# Nanobody mutations against TsaB

The target is TsaB, the type 1 dimerization subunit of the tRNA (adenosine(37)-N6)-threonylcarbamoyltransferase complex from Alphaproteobacteria.

Target sequence: MNFLAIDISLDNFNLLIGNEKSIIFSKTAKINKDRSQILFDTLNYIQNEKIFEYNKLGIIYSTIGPGNFNGIRISISTIKAFKLVYQKLNISGVSSLDALIRSKSKSDLNACVAIKSSPGYLYTQCYDKFFKPLNNVEVLCLENEIKLPISKNSFRLIGNGSEDLAEKLDCKVTRHNNNTITIEGLYDSINSMINNNNYIDPTPLYLRNTNIVKPAKWKKAPIV

Starting nanobody, numbered sequentially along its chain: DVQLQASGGGSVQAGGSLRLSCVASQNIDFSDAAGWYRQVPGSQRERVALIFLNNIKYAGSVEGRFTISRDNAKNSIYLQMNNLKPEDSAVYYCRAFLEDDYWGQGTQVTVSS

In silico complex, binder last:
């Protein structure tokens, strides 16, 4: 089954067309300014150069976050627009955290991915050495006691929240303080979903987690 | 505030032509995902023409007679309607559906026998 995958949630633009056996087309680019322009230029290029016919897609994936609000919104809106035009097409989300962890070299260590949210807060999820999630995505408050579903043994921290989280931990950890998703990581994440018959509703993660547990001092936060 | 402004409707004899326009406000990302719909009273809105990523799709009943186009500099889409028939009479609505789902207010087209 042919699929298209779009990720503009973190540091890079990633777009790929593939199937379980191979990648047919891929593009990675650094995001400088206009996330929608690079997406639509790429999609038009594929169509204009006849690299792939979109009516032959079975499914389209978009990362749902965490990450850049506008990038996630545009990516998800794009796959929904594809569904309106190609009515037989299926659409699904994919975790940006899952794609990010799979973008790193394999290790014998478990890992936690940590992405900055609002000040003092991180999105986190922990994984075993086989990239299996150990918990659901959680929002951590750095002022609270930090408990991770991972042993005191060596593990990796991944993402732009790694340094902040490392300062709160009572053990030594290897850190990879960047948010770089790769084509290979995105492809592996999608194949894992296909192999396990997984589906993620293509709703932005930030809309799912509108109820942050608020400390008492947050009730006095400035209103716009 | 009206976010999509449709215009260009009117009355015309069968075989005539009209050109509809739809202007989006600057706060709307008028993108490659837009189109025209029409509605006869008592019926559901039906798709007339869509633009998506330079791919254009027409309803079979209007193919060859209607042309959708866009002018990004004016943040506008158009529907050129040629060889109009009485069954084309309807309220025509523009739609933008990339980021959010926006609809114009409608413009009446009436085609006389």
């Amino acid at each position: 089954m042919n699929f298209l995958a779009i990720d503009i949630s973190l540091d890079n633009f990633n777009l790929l067309i593939g199937n379980e056996k191979s990648i047919i087309f891929s593009k990675t680019a650094k995001i400088n300014k206009d996330r929608s322009q690079i997406l639509f230029d790429t999609l038009n290029y594929i169509q204009n150069e006849k690299i792939f016919e979109y009516n032959k897609l079975g499914i389209i994936y978009s990362t749902i976050g965490p990450g850049n609000f506008n990038g996630i919104r545009i990516s998800i809106s794009t796959i929904k627009a594809f569904k309106l035009v190609y009515q037989k097409l299926n659409i699904s989300g994919v975790s940006s955290l899952d794609a990010l962890i799979r973008s790193k070299s394999k290790s014998d260590l478990n890992a936690c991915v940590a992405i900055k949210s609002s000040p003092g807060y991180l999105y986190t999820q922990c994984y075993d050495k086989f990239f299996k999630p150990l918990n659901n995505v959680e929002v951590l408050c750095l002022e609270n006691e930090i408990k991770l579903p991972i042993s005191k043994n060596s593990f990796r921290l991944i993402g732009n929240g790694s340094e902040d989280l490392a300062e709160k931990l009572d053990c030594k950890v290897t850190r990879h303080n960047n948010n770089t998703i790769t084509i290979e990581g995105l492809y592996d994440s999608i194949n894992s979903m296909i192999n396990n018959n997984n589906y993620i509703d293509p709703t932005p993660l930030y809309l799912r987690n509108t109820n942050i547990v608020k400390p008492a001092k947050w009730k006095k936060a400035p209103i716009v | 505030d009206v976010q999509l402004q449709a215009s260009g409707g009117g009355s015309v004899q069968a075989g005539g032509s009209l050109r509809l326009s739809c202007v989006a406000s600057q706060n709307i990302d008028f993108s490659d995902a837009a189109g025209w719909y029409r509605q006869v009273p008592g019926s559901q809105r039906e798709r007339v023409a869509l633009i998506f990523l330079n791919n254009i799709k027409y309803a079979g009943s209007v193919e060859g007679r209607f042309t959708i186009s866009r002018d990004n500099a004016k943040n506008s889409i158009y529907l050129q309607m040629n060889n109009l028939k009485p069954e084309d009479s309807a309220v025509y609505y523009c739609r933008a559906f990339l980021e959010d789902d926006y609809w114009g207010q409608g413009t009446q087209v009436t085609v006389s026998s």

Every structure and effect on binding here comes from computation, not experiment.

## Trial 1: D32I, L53R, L98S

The starting nanobody is the first reference, the design to beat. Its CDR1 residue D32 grazes target F40 and N44. In CDR2, L53 packs against target L43 and F82, and in CDR3, L98 against target F40. The two leucines' backbones hydrogen-bond to target Q47 and S77, respectively. Do these mutations undermine what the reference does well?

Prediction: Yes, severely. No reliable pose emerges. Replacing two leucines with polar residues may cost hydrophobic packing, though the three effects cannot be separated.

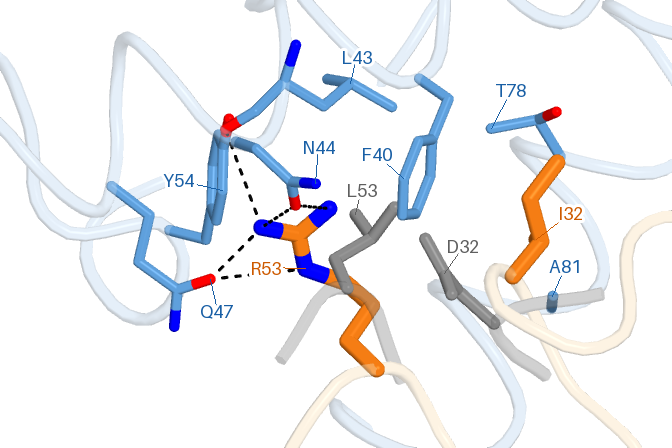
L53R and D32I near target F40, L43 and N44, with old side chains gray, new ones orange and target residues blue. Throughout, dashed lines are the polar contacts of just the one model drawn; the text goes by what most predictions agree on, which may be fewer bonds.

## Trial 2: L53I, L98S

Binder L53, against target L43 and F82, becomes its isomer, while L98, against target F40, again becomes serine. Does this make a better or a worse binder?

Prediction: A far worse binder, with no dependable pose. Keeping D32 and a hydrophobic residue at 53 is not enough, and either mutation could be responsible.

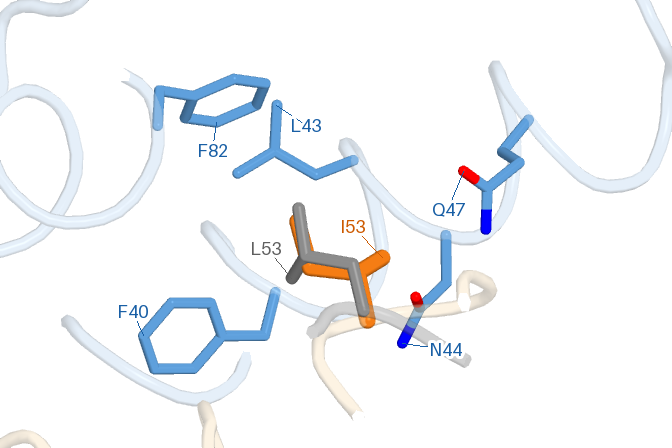
L53I laid onto the reference pose, near target F40, L43 and F82.

## Trial 3: S31N, D32P

Binder S31 has no stable target contact, and D32 only brushes target F40 and N44. In which direction do these mutations shift affinity?

Prediction: Upward; affinity is expected to rise, and this becomes the reference. N31 and P32 both rest on target F40, with P32 also reaching A81. Binder F97 gains target K80, while L98 leaves F40. Proline plausibly suits this nonpolar patch better than a charged aspartate, though N31 may share the credit.

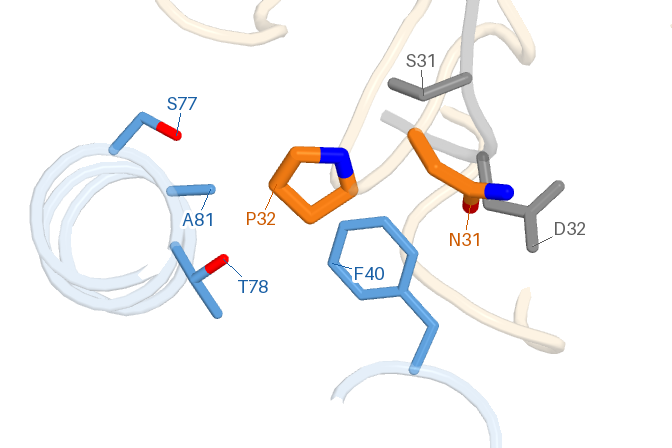
D32P and S31N near target F40, T78 and A81, with the old binder laid onto the new pose.

## Trial 4: L50F, L98F, D100E

Binder L50 grazes target V85, the L98 backbone hydrogen-bonds to target S77, and D100 forms a salt bridge with target R73. Does enlarging all three undermine the reference?

Prediction: No, the variant keeps pace, and the reference stays. F98 keeps the backbone bond and adds target S36 and F40, while F50 only skims L84 and V85. Binder E99 and E100 both pair with target R73. However, binder R47 loses its hydrogen bond to the target L84 backbone, and K57 leaves target V85, so gains and losses may cancel.

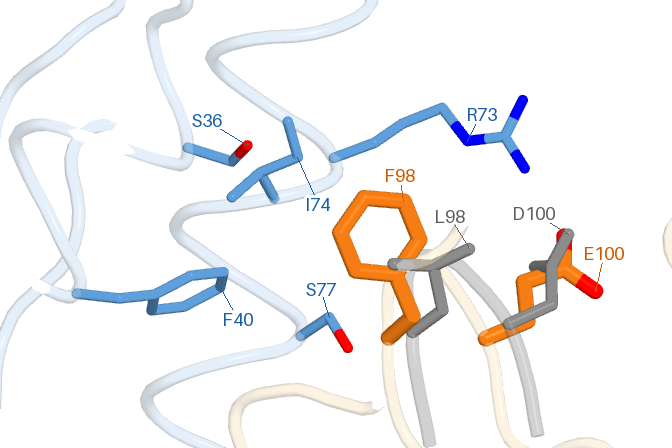
L98F and D100E near target S36, F40, R73 and S77.

## Trial 5: A33P, K57S, E99D

Binder A33 lightly touches target A81, K57 lies against target V85, and E99 against target R73. Is the mutated binder better or worse?

Prediction: Far worse. Without a trustworthy pose, contacts cannot say why. Proline might distort the backbone at 33, or the shorter side chains might fall short of their partners.

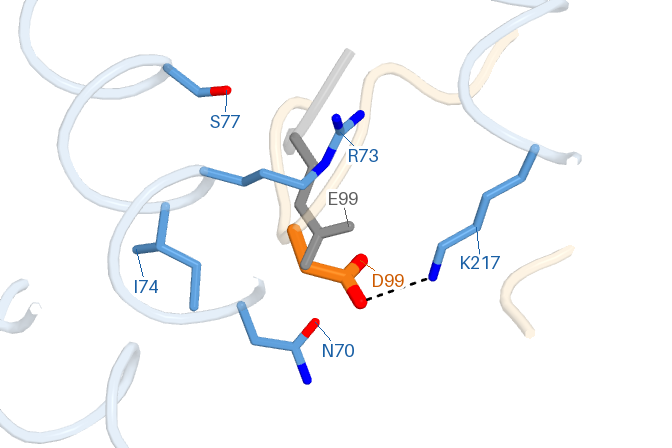
E99D near target R73, I74 and S77.

## Trial 6: P32N, K57L

Binder P32 sits on target F40 and A81, and K57 on target V85. Which way does affinity move with asparagine and leucine in their places?

Prediction: Neither way; modelled affinity is about the same, so the reference stands. N32 keeps target F40 and trades A81 packing for a hydrogen bond to T78, perhaps an even exchange. L57 still covers target V85, and binder L53 picks up target Y54.

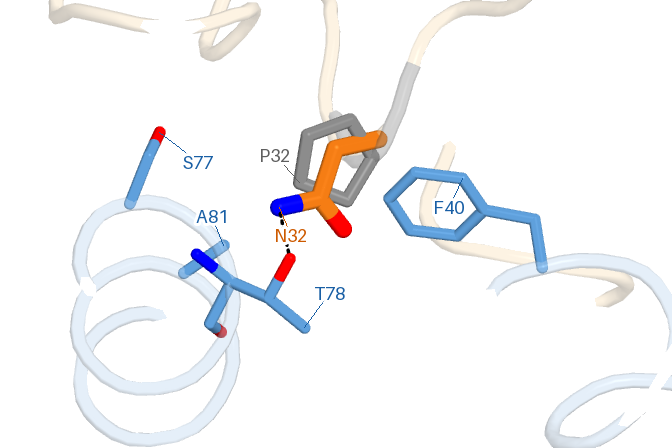
P32N near target F40, T78 and A81.

## Trial 7: N54E, K57L, F97Y

Binder N54 contacts target N44, K57 meets target V85, and F97 spans target S77, K80, A81 and L84. Do these mutations undermine the reference's fit?

Prediction: No, they build on it, and all three carry forward. E54 keeps target N44 and adds a hydrogen bond to N48, while L57 and Y97 retain their predecessors' partners. Glutamate's longer reach may help, as may leucine's match to a nonpolar valine, but no mutation is tested alone.

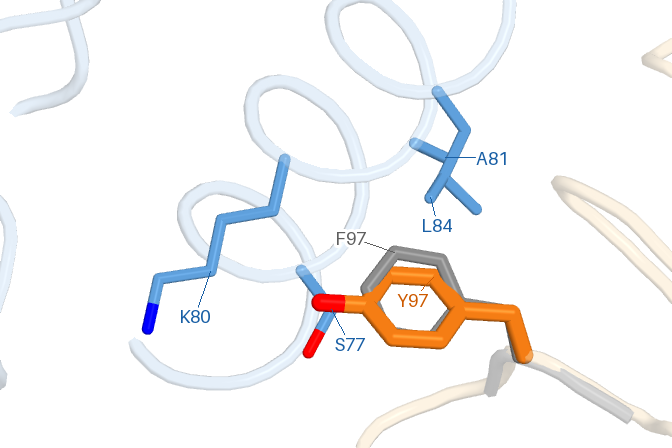
F97Y near target S77, K80, A81 and L84.

## Trial 8: D29Y, L98H, D100L

Binder D29 has no lasting target contact, the L98 backbone bonds to target S77, and D100 pairs with target R73. Do these mutations yield a better or a worse binder?

Prediction: A worse binder. H98 keeps the backbone bond and adds target I74, but neither Y29 nor L100 engages the target steadily. The lost salt bridge is a plausible cause, since the comparable variant in trial 4 retains it.

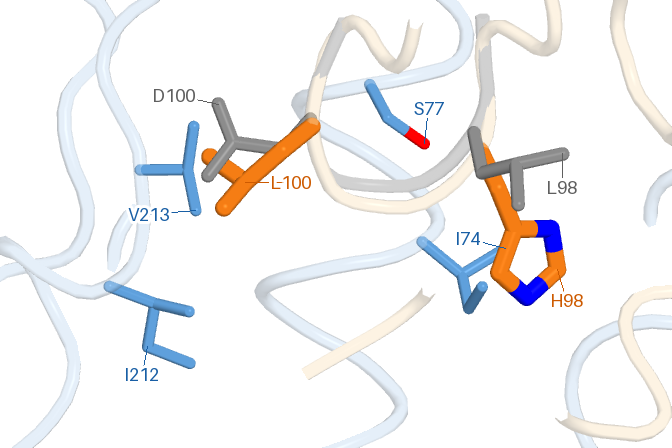
L98H and D100L near target I74 and S77, with the old binder laid onto the new pose.

## Trial 9: L50Y, L53I

Binder L50 skims target V85, and L53 rests on target L43. In which direction does this pair shift affinity?

Prediction: Downward; computed affinity drops sharply, and no convincing pose appears. This second setback involving L53I suggests that branching next to the backbone fits poorly there, although the bulky Y50 could also be responsible.

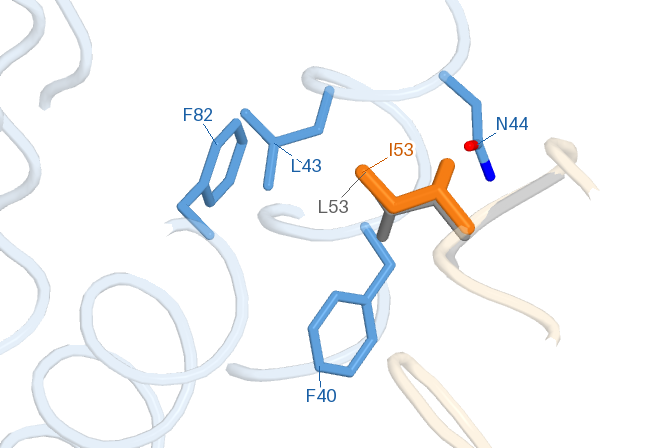
L53I laid onto the reference pose, near target L43, N44 and F82.

## Trial 10: N55R

Binder N55 hydrogen-bonds to target Q47. Does a long, charged arginine undermine what the reference achieves?

Prediction: No, it keeps pace, though it is not carried forward. R55 packs against target Q47 instead of bonding to it, and binder L53 gains target F40. The added packing may make up for the hydrogen bond.

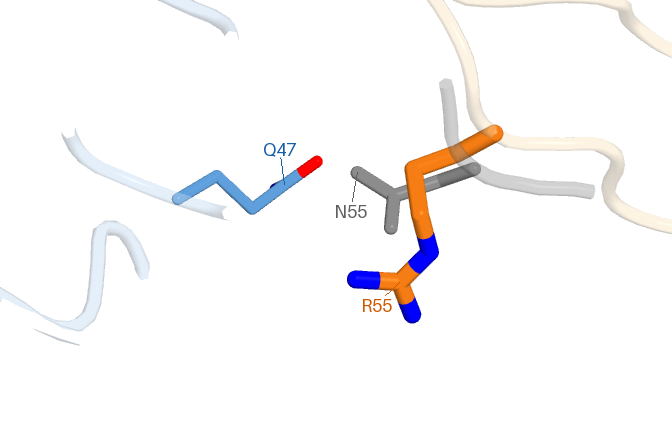
N55R beside target Q47.

## Trial 11: P32I, F52L, E54L

Binder P32 touches target F40, T78 and A81, while F52 covers target A81, F82 and V85. Binder E54 contacts target N44 and bonds to N48. Do three aliphatic replacements make the binder better or worse?

Prediction: Much worse, with no credible pose. Losing proline's rigidity, the aromatic ring or the hydrogen bond could each matter.

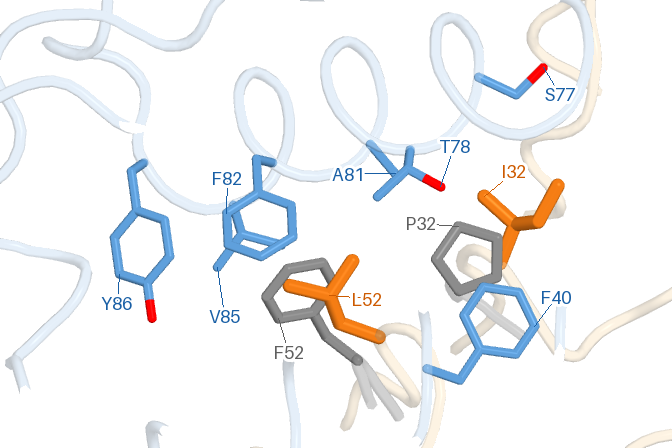
P32I and F52L near target F40, A81, F82 and V85.

## Trial 12: L53F

Binder L53 packs against target L43. Which way does a larger, aromatic side chain move affinity?

Prediction: Downward; affinity is expected to fall steeply. F53 touches target F40 and N44 as well as L43, so the contacts alone do not explain the loss. The ring may crowd a space that leucine fits.

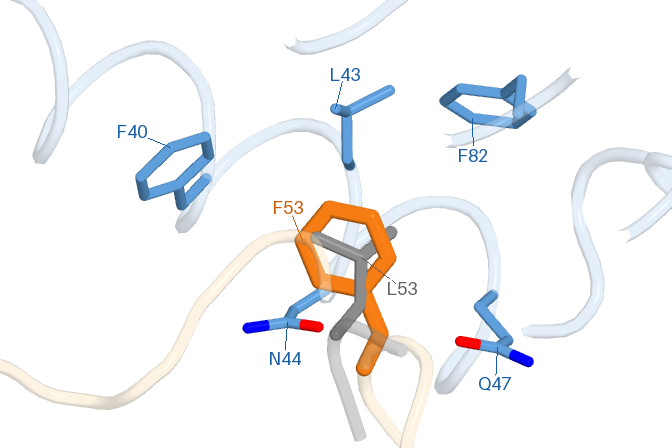
L53F near target F40, L43 and N44.

## Trial 13: F30W

Binder F30, in CDR1, makes no consistent target contact. Does tryptophan here undermine the reference?

Prediction: No, it improves on it and becomes the reference. W30 has no consistent target contact either, leaving the gain unexplained. The larger ring might support the loop that presents N31 and P32.

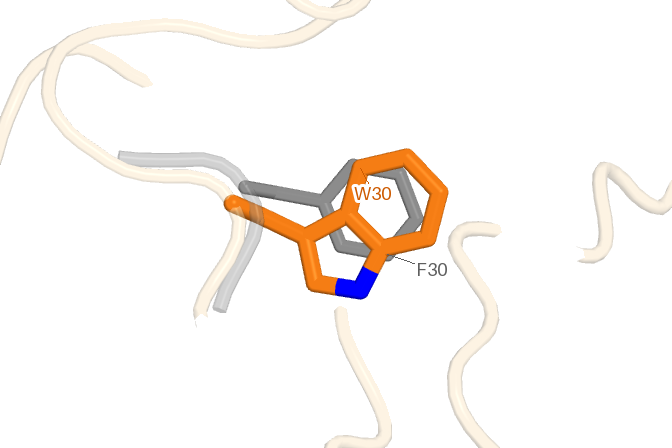
F30W, with no target residue close enough to be drawn.

## Trial 14: A33G, N55H

Binder A33 brushes target A81, and N55 hydrogen-bonds to target Q47. Does this pair produce a better or a worse binder?

Prediction: A far worse binder. H55 packs against target Q47 and bonds to N48, and binder E54 gains a backbone hydrogen bond to target N44. But G33 loses touch with the target, binder R47 loses its bond to target L84, and Y97 leaves target S77 and K80. Glycine may loosen CDR1, or histidine may pull the binder out of position.

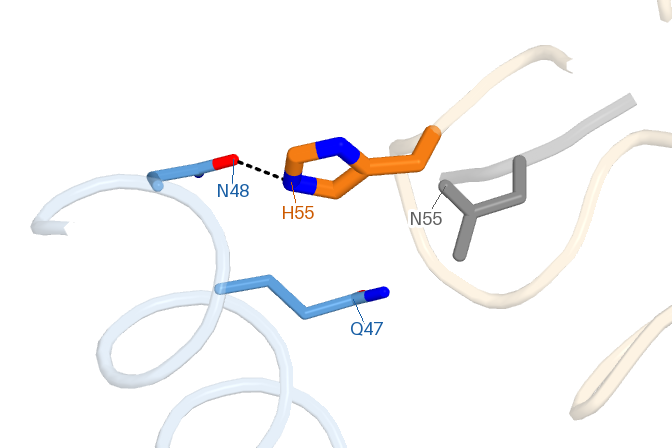
N55H near target Q47 and N48.

## Trial 15: D29G, L53V, Y97F

Binder D29 now grazes target S36 and F40, L53 meets target L43, and Y97 spans target S77, K80, A81 and L84. In which direction does shrinking all three shift affinity?

Prediction: Downward; modelled affinity drops greatly. G29 has no stable contact, V53 still reaches target L43, and F97 loses target S77. Earlier references tolerate F97, so suspicion falls more on valine's shape or glycine's flexibility.

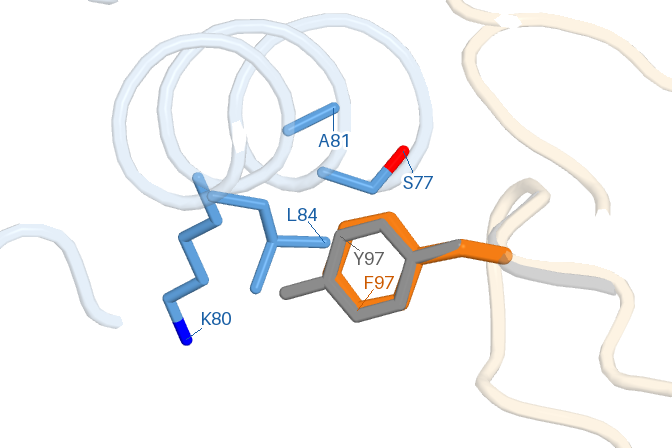
Y97F near target S77, K80, A81 and L84.

## The final design: F30W, S31N, D32P, N54E, K57L, F97Y

The best design comes from trial 13 and includes the mutations of trials 3 and 7. It is predicted to bind far better than the start, with moderate confidence in the modelled interface.

Final sequence: DVQLQASGGGSVQAGGSLRLSCVASQNIDWNPAAGWYRQVPGSQRERVALIFLENILYAGSVEGRFTISRDNAKNSIYLQMNNLKPEDSAVYYCRAYLEDDYWGQGTQVTVSS

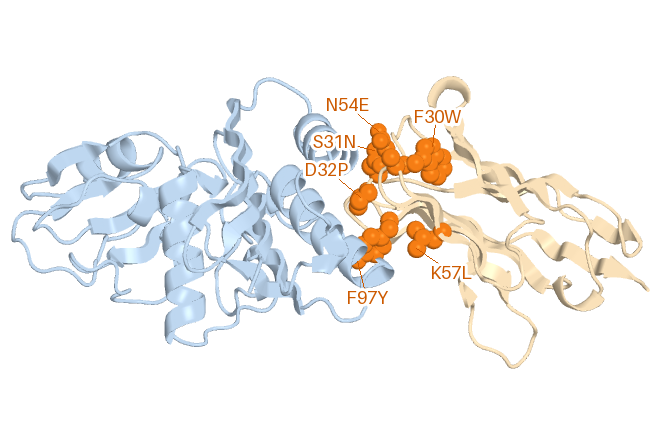
The final complex, with the target pale blue, the binder pale orange and the mutated side chains as orange spheres.

## What this target wants from a binder

The predictions favor nonpolar packing on this largely helical site, supported by polar contacts. Binder F52 and Y97 supply aromatic rings around target A81, and L57 covers target V85. In CDR1, N31 and a compact residue at 32, proline or possibly asparagine, meet target F40, while tryptophan at 30 seems to help indirectly. Leucine is preferred at 53, against target L43: every variant replacing it fares far worse, although only phenylalanine is tested alone.

The favored polar contacts are an acid at binder position 100 for target R73, and hydrogen bonds from E54 to target N48, framework R47 to the target L84 backbone, and the backbone at 98 to target S77. Binder position 55 accepts asparagine or arginine beside target Q47.

On the evidence of combined mutations, the predictions discourage isoleucine at 32, proline or glycine at 33, serine at 98, and removing the ring at 52 or the charge at 100. Extra contacts alone are no reason to keep a mutation.